Engineer: A lone histidine sits on a loop in the site on our target, a peptidase A2 domain-containing protein from a Desulfobacteraceae bacterium.

The target sequence is: MIHLYDNYHYNPPAPVLPIIIRIPDSIKQLTTDALVDTGADITCLPRAFIATLRAERASTYDVFAINGVSVGPSDSYFLEFELAGMKELVEVIAIGDEPILGRNLINEFTIQLYGPKQKLEIKSHTK

The starting minibinder, 66 residues long, is: MTIKEAAKAVKKYLEPFAADLPDGRTVTFQIESSGRELYVYDFEGNFDPEEMLRLFEEFKDAVRAQ

Predicted complex (target, then binder):
């Protein structure tokens, strides 16, 4: 499945993927684009998403800046992501201003970046 | 109402907009306050995954064509 980079939100253009997010055992769902970020350990969503879906908190983590100073607690949630036709239960942190797909999700897929053409291809890795 | 009409309403007011589509199903469109993040919500489970992704692509196209 081929997707174009996003040049509306990101400059330089960035690899994004359309995702569907659901609360487990809920009929509520949303769709948005999310940044493919291999530098992120964990998937992040804006707190506004969590509030709109009325998700229930799973845990609370201390989040640290690069200098090692705590920036305060951030709540986590277990959400069902549908990406490239595959469903994955993913722990996310409610932090930041944009949806970011971290390694705890994108490691389940083969992703090829075609930077000169500003497109990416995603495949699931199924056994 | 059409997705183009809904996109125009959302962009003008920058508030979530619940739209009744021509087939009678309801969906909510949102542009985040910065004007850049686009969201499509199905609060009632009216749409399957392929329909959700198609609606999102149409919404993005409609917003970005304006």
């Amino acid at each position: 499945m081929i997707h174009l980079y996003d040049n509306y939100h990101y400059n330089p253009p960035a690899p994004v993927l359309p995702i569907i997010i659901r609360i487990p055992d809920s009929i509520k769902q949303l769709t948005t684009d999310a940044l493919v970020d291999t530098g992120a350990d964990i998937t992040c969503l804006p707190r506004a998403f969590i509030a709109t879906l009325r998700a229930e908190r799973a845990s609370t983590y201390d989040v640290f800046a690069i200098n090692g100073v705590s920036v305060g607690p951030s709540d986590s949630y277990f959400l069902e992501f549908e990406l490239a036709g595959m469903k994955e239960l993913v722990e996310v942190i409610a932090i930041g201003d944009e949806p970011i797909l971290g390694r705890n999700l994108i490691n389940e897929f083969t992703i090829q970046l075609y930077g000169p053409k500003q497109k990416l291809e995603i495949k699931s890795h199924t056994k | 109402m059409t997705i183009k009409e809904a996109a125009k309403a959302v962009k003008k007011y920058l508030e979530p907009f619940a739209a009744d589509l021509p087939d009678g199903r309801t969906v909510t469109f949102q542009i985040e306050s910065s004007g850049r993040e686009l969201y499509v919500y199905d609060f009632e489970g009216n749409f399957d995954p392929e329909e959700m992704l198609r609606l999102f692509e149409e919404f993005k196209d409609a917003v970005r064509a304006q």

How do they meet?

Analyst: Every structure, gain and loss here is a computational estimate rather than a measurement. The binder's third strand touches that histidine, His9, and pairs with the target strand from Gln29 to Thr32. The following binder loop reaches target Ile27, while the second helix covers target Pro18, Ile20 and Asp33.

Engineer: The first candidate mutates binder Leu38 to Tyr, Asp42 to Glu and Phe56 to Tyr. What happens?

Analyst: Predicted binding is weaker, so the start remains the current lead. The pose shifts: Tyr38 lies against target His9, Phe49 and Pro99, Glu42 forms a salt bridge with target Lys28, and Tyr56 hydrogen-bonds to target Asp33. However, backbone hydrogen bonds to target Gln29 and Thr32 disappear, which may outweigh those gains.

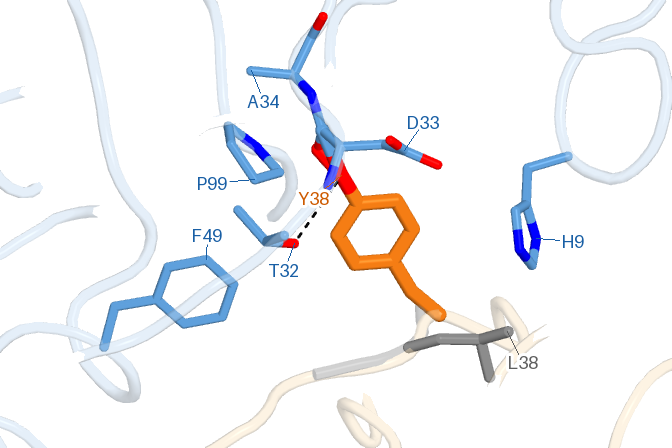
Binder Leu38 to Tyr near target His9, Phe49 and Pro99, with the old side chain gray, the new one orange and target residues blue. In every panel, a dashed line is a polar contact in that particular model; the text goes by what most predictions agree on, which may be fewer bonds.

Engineer: What about Arg36 to Leu, Asp42 to Leu and Phe56 to Asn?

Analyst: Predicted binding is much weaker, with no reliable pose. In the current lead, helix residue Phe56 covers target Pro18 and Thr31 through Asp33. Small, polar asparagine probably fills that space poorly, and leucine cannot make Asp42's side-chain hydrogen bond to target Gln29.

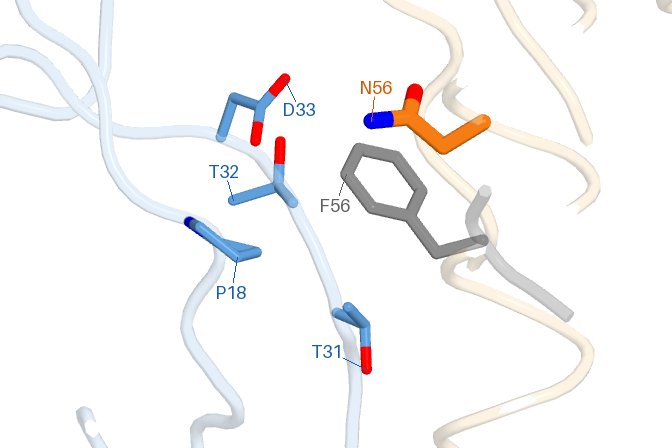
Binder Phe56 to Asn, overlaid on the earlier pose, near target Pro18 and Thr31.

Engineer: And Tyr39 to Ile, Asp42 to Glu and Phe47 to Leu?

Analyst: These greatly reduce predicted binding and leave the placement uncertain. Strand residue Tyr39 normally rests on target Thr32 and Phe49, while both loop residues hydrogen-bond to target Gln29. Disturbing either region could be responsible.

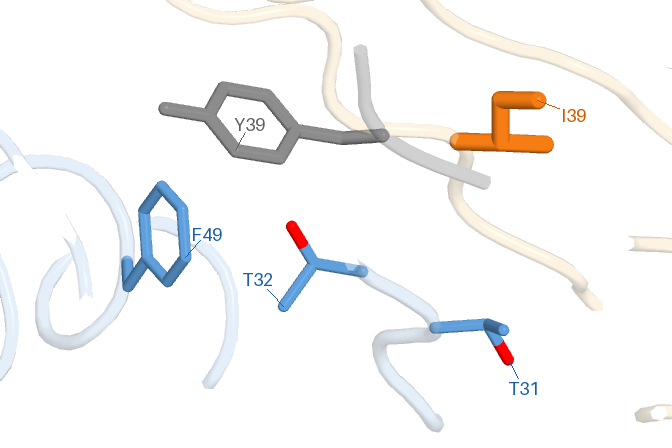
Binder Tyr39 to Ile beside target Thr32 and Phe49.

Engineer: How do Glu37 to Tyr, Asp42 to Tyr and Arg64 to Ile fare?

Analyst: Predicted binding is far weaker, and no dependable arrangement emerges. Replacing Glu37 removes a negative charge near target Glu98, but risks its hydrogen bond to target His9. On the helix, isoleucine cannot keep Arg64's salt bridge with target Asp6.

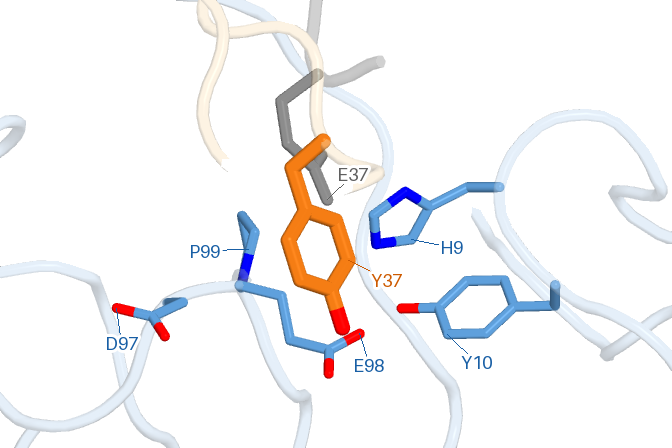
Binder Glu37 to Tyr, overlaid on the earlier pose, near target His9 and Glu98.

Engineer: Suppose we take Arg36 to Asn, Glu37 to Leu and Lys60 to Glu?

Analyst: Predicted binding is sharply reduced, and the new contacts are uncertain. Both original strand residues touch target His9, and Lys60 pairs with target Asp33. Glutamate at 60 would plausibly turn that attraction into repulsion.

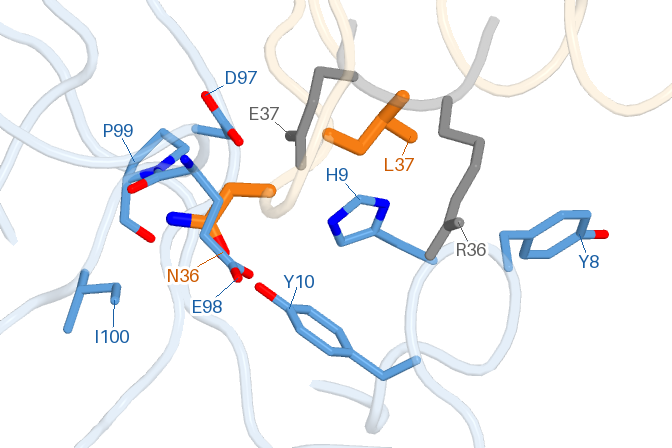
Binder Glu37 to Leu and Arg36 to Asn, overlaid on the earlier pose, near target His9 and Glu98.

Engineer: What comes of Leu38 to Tyr, Phe43 to Glu and Gly45 to Arg?

Analyst: Much weaker predicted binding, without a settled pose. In the current lead's loop, Phe43 leans on target Thr52 and Gly45 bonds backbone to backbone with target Ile27. Two charged replacements may upset the loop's packing or shape.

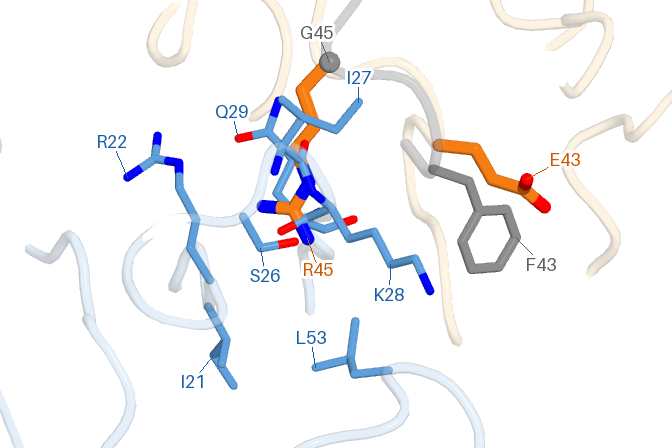
Binder Gly45 to Arg and Phe43 to Glu, overlaid on the earlier pose, near target Ile27 and Lys28.

Engineer: And Tyr39 to Trp, Phe43 to Met and Gly45 to Ala?

Analyst: Again predicted binding is greatly reduced, with no trustworthy placement. Tryptophan may be too bulky where Tyr39 meets target Thr32 and Phe49, and even alanine restricts backbone shapes that glycine allows.

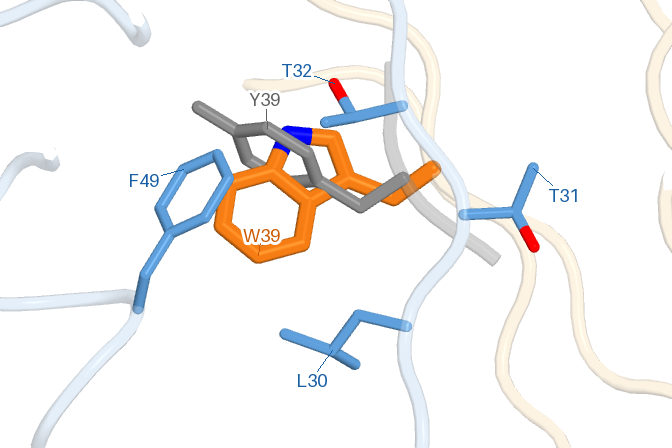
Binder Tyr39 to Trp beside target Leu30, Thr32 and Phe49.

Engineer: What do Glu37 to Asn, Gly45 to Met and Leu53 to Gln do?

Analyst: They make predicted binding far weaker and the pose unclear. Helix residue Leu53 sits on hydrophobic target Pro18 and Ile20, which glutamine may suit less well, though the mutations beside target His9 and Ile27 could matter as much.

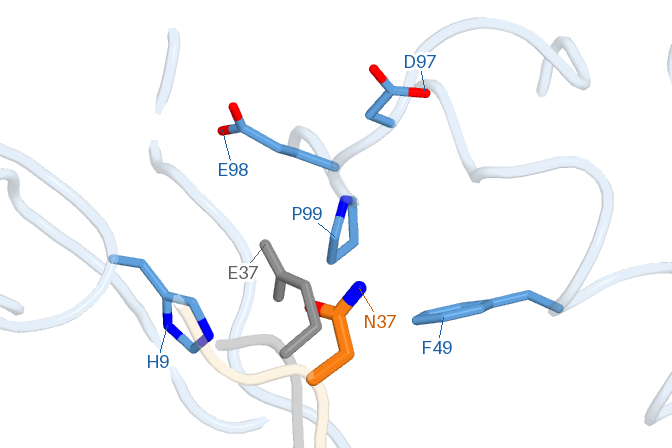
Binder Glu37 to Asn near target His9 and Glu98.

Engineer: How about Leu38 to Phe, Gly45 to Arg and Phe47 to Ile?

Analyst: Predicted binding is much weaker. All three positions keep their backbone hydrogen bonds, Phe38 adds packing on target Tyr8 and His9, and Arg45 gains a salt bridge with target Glu80. Arg45 also approaches the like-charged target Arg22, but the contacts do not clearly explain so large a loss.

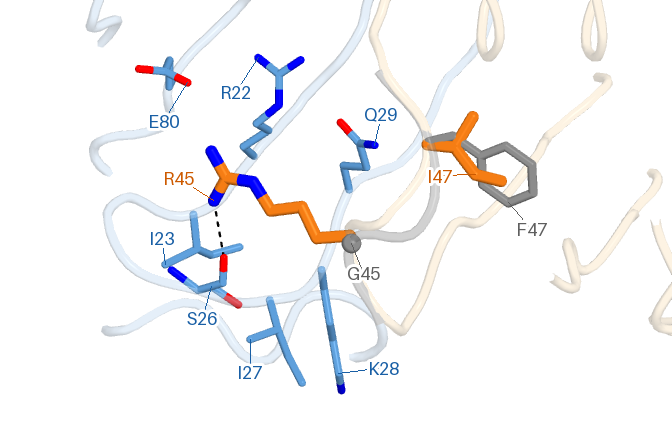
Binder Gly45 to Arg and Phe47 to Ile near target Arg22, Gln29 and Glu80.

Engineer: What follows from Phe43 to Tyr, Glu44 to Gly and Phe56 to Asn?

Analyst: A large reduction in predicted binding, with no reliable pose. Loop residue Glu44 only grazes target Ile27, and tyrosine retains a ring at 43. Losing Phe56's broad packing is a plausible cause, although no candidate isolates it.

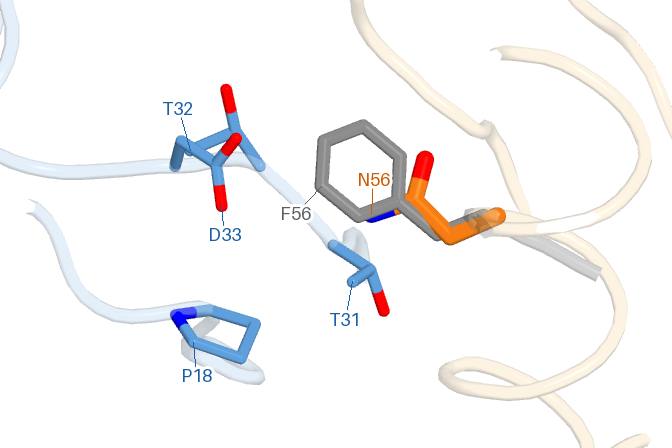
Binder Phe56 to Asn, overlaid on the earlier pose, beside target Pro18, Thr32 and Asp33.

Engineer: And Asp42 to Leu, Met52 to Phe and Lys60 to Pro?

Analyst: Predicted binding is far weaker, and the binder's position is unresolved. Proline removes the salt bridge to target Asp33 and probably distorts the helix. That obscures how phenylalanine suits Met52's place against target Ile20, Gln29 and Leu30.

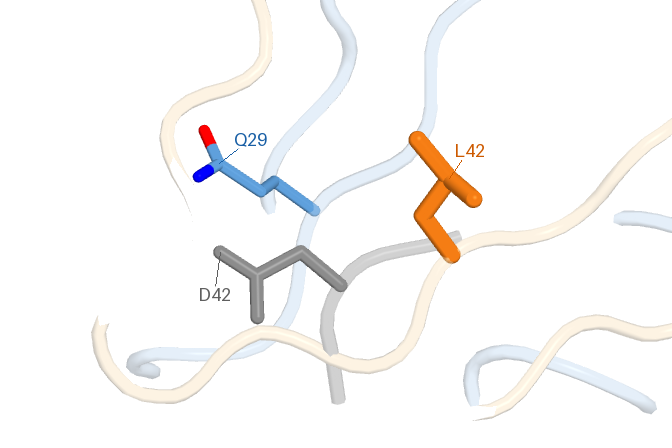
Binder Asp42 to Leu, overlaid on the earlier pose, beside target Gln29.

Engineer: What about Gly45 to Tyr, Phe47 to His and Pro49 to Gly?

Analyst: Predicted binding is heavily reduced, with no convincing arrangement. The original residues contact target Ile27, Gln29 and Glu82, respectively. Removing glycine from the loop and rigid proline from the helix may reshape the connection between them.

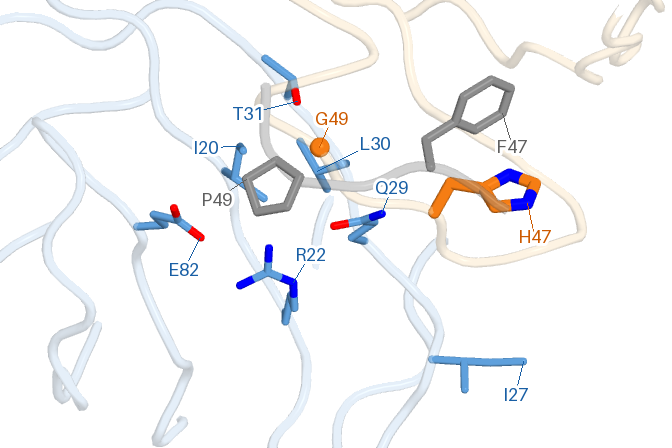
Binder Pro49 to Gly and Phe47 to His, overlaid on the earlier pose, near target Gln29 and Glu82.

Engineer: Suppose it is Arg36 to Gln, Glu37 to Gly and Asp42 to Glu?

Analyst: That candidate has much weaker predicted binding and an uncertain pose. Glycine removes a side chain that meets target His9 and tends to destabilize strands, while the longer Glu42 may fit target Gln29 poorly.

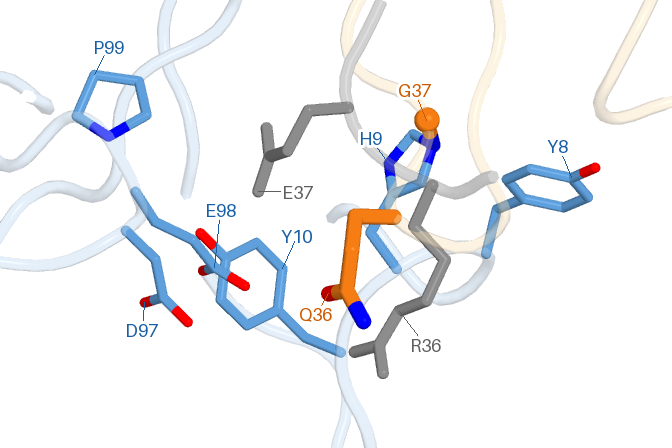
Binder Arg36 to Gln and Glu37 to Gly near target His9 and Glu98.

Engineer: How do Asp20 to Glu, Leu38 to Tyr and Tyr39 to Ala fare?

Analyst: Predicted binding is stronger, and all three mutations enter the current lead. The pose shifts so that Tyr38 lies on target Leu30, Thr32 and Phe49, much as Tyr39 does in the start. Ala39 takes over binder Val40's backbone pairing with target Thr31, and binder Ser34 reaches target Asp97. Position 20, on the first strand, has no consistent target contact before or after. Since Tyr38 also appears in two weaker candidates, it may help only when its neighbor shrinks and the strand realigns.

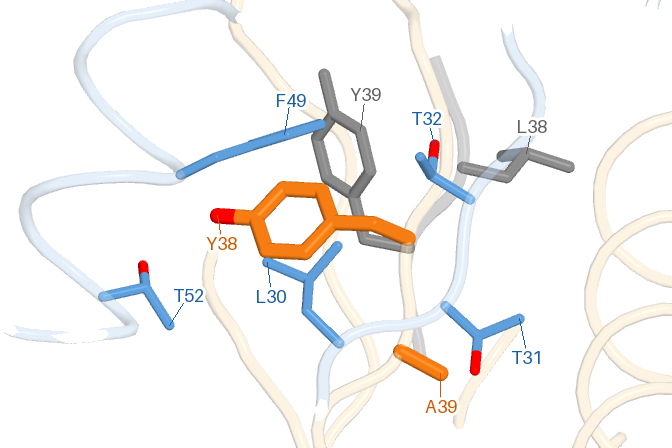
Binder Leu38 to Tyr and Tyr39 to Ala beside target Leu30, Thr31, Thr32 and Phe49.

Engineer: From there, what about Tyr38 to Asn, Met52 to Gln and Arg64 to Glu?

Analyst: Predicted binding is greatly reduced, with no dependable pose, so the current lead stays. Asparagine removes the ring against target Phe49, glutamine brings polarity toward target Ile20, and glutamate reverses the charge facing target Asp6. Each could contribute.

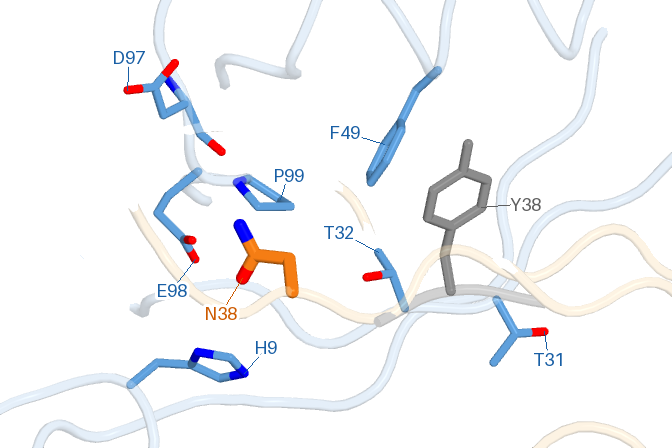
Binder Tyr38 to Asn, overlaid on the earlier pose, near target Thr32 and Phe49.

Engineer: And Phe47 to Ile, Met52 to Phe and Leu53 to Arg?

Analyst: Predicted binding is improved, and these mutations are kept. Phe52 retains methionine's contacts with target Ile20 and Gln29 and adds Leu30 and Thr31. Arg53 still covers target Ile20, but also reaches Pro18, hydrogen-bonds to Thr31 and the Thr32 backbone, and forms a salt bridge with Asp33, as binder Arg36 loses its own. Arginine's hydrocarbon stem and charged tip seem suited to this mixed surface. Position 47 goes from no consistent contact to brushing target Gln29. Ile47 and Phe52 each appear in weaker candidates too, and no single mutation can take the credit.

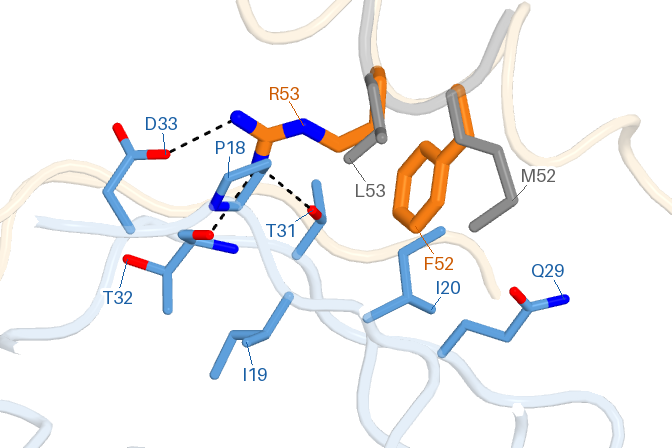
Binder Leu53 to Arg and Met52 to Phe near target Ile20, Thr31 and Asp33.

Engineer: Which design is best overall?

Analyst: That one, with far stronger predicted binding than the start and a confidently modelled interface. It carries Asp20 to Glu, Leu38 to Tyr, Tyr39 to Ala, Phe47 to Ile, Met52 to Phe and Leu53 to Arg.

Its sequence is: MTIKEAAKAVKKYLEPFAAELPDGRTVTFQIESSGREYAVYDFEGNIDPEEFRRLFEEFKDAVRAQ

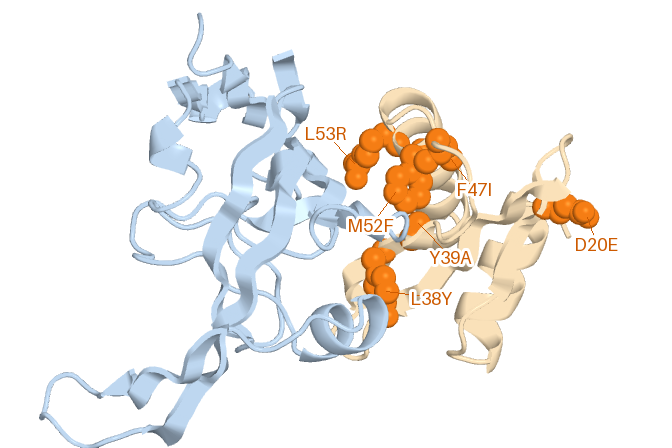
The final complex, with the target pale blue, the binder pale orange and side chains that differ from the start as orange spheres.

Engineer: So what does this target want from a binder?

Analyst: The predictions favor a strand paired with target Thr31 and Gln29 through the backbones of binder positions 39 and 41. An aromatic residue at 38 covers target Leu30 and Phe49, alongside a small residue at 39. Binder Arg36 and Glu37 engage target His9, with Arg36 also pairing with target Asp6 and Glu98, while binder Asp42 pairs with target Lys28.

On the helix, they favor aromatic rings at 52 and 56 over target Ile20 and the paired strand, and positive side chains at 53 and 60 facing target Asp33.

They disfavor combinations that put small polar residues at 38 or 56, acids at 60 or 64, or proline within the helix. Every candidate replacing binder Asp42 or Gly45 also has weaker predicted binding, though all of those build on the starting design. Because the mutations come in groups, each preference for a single position remains an inference.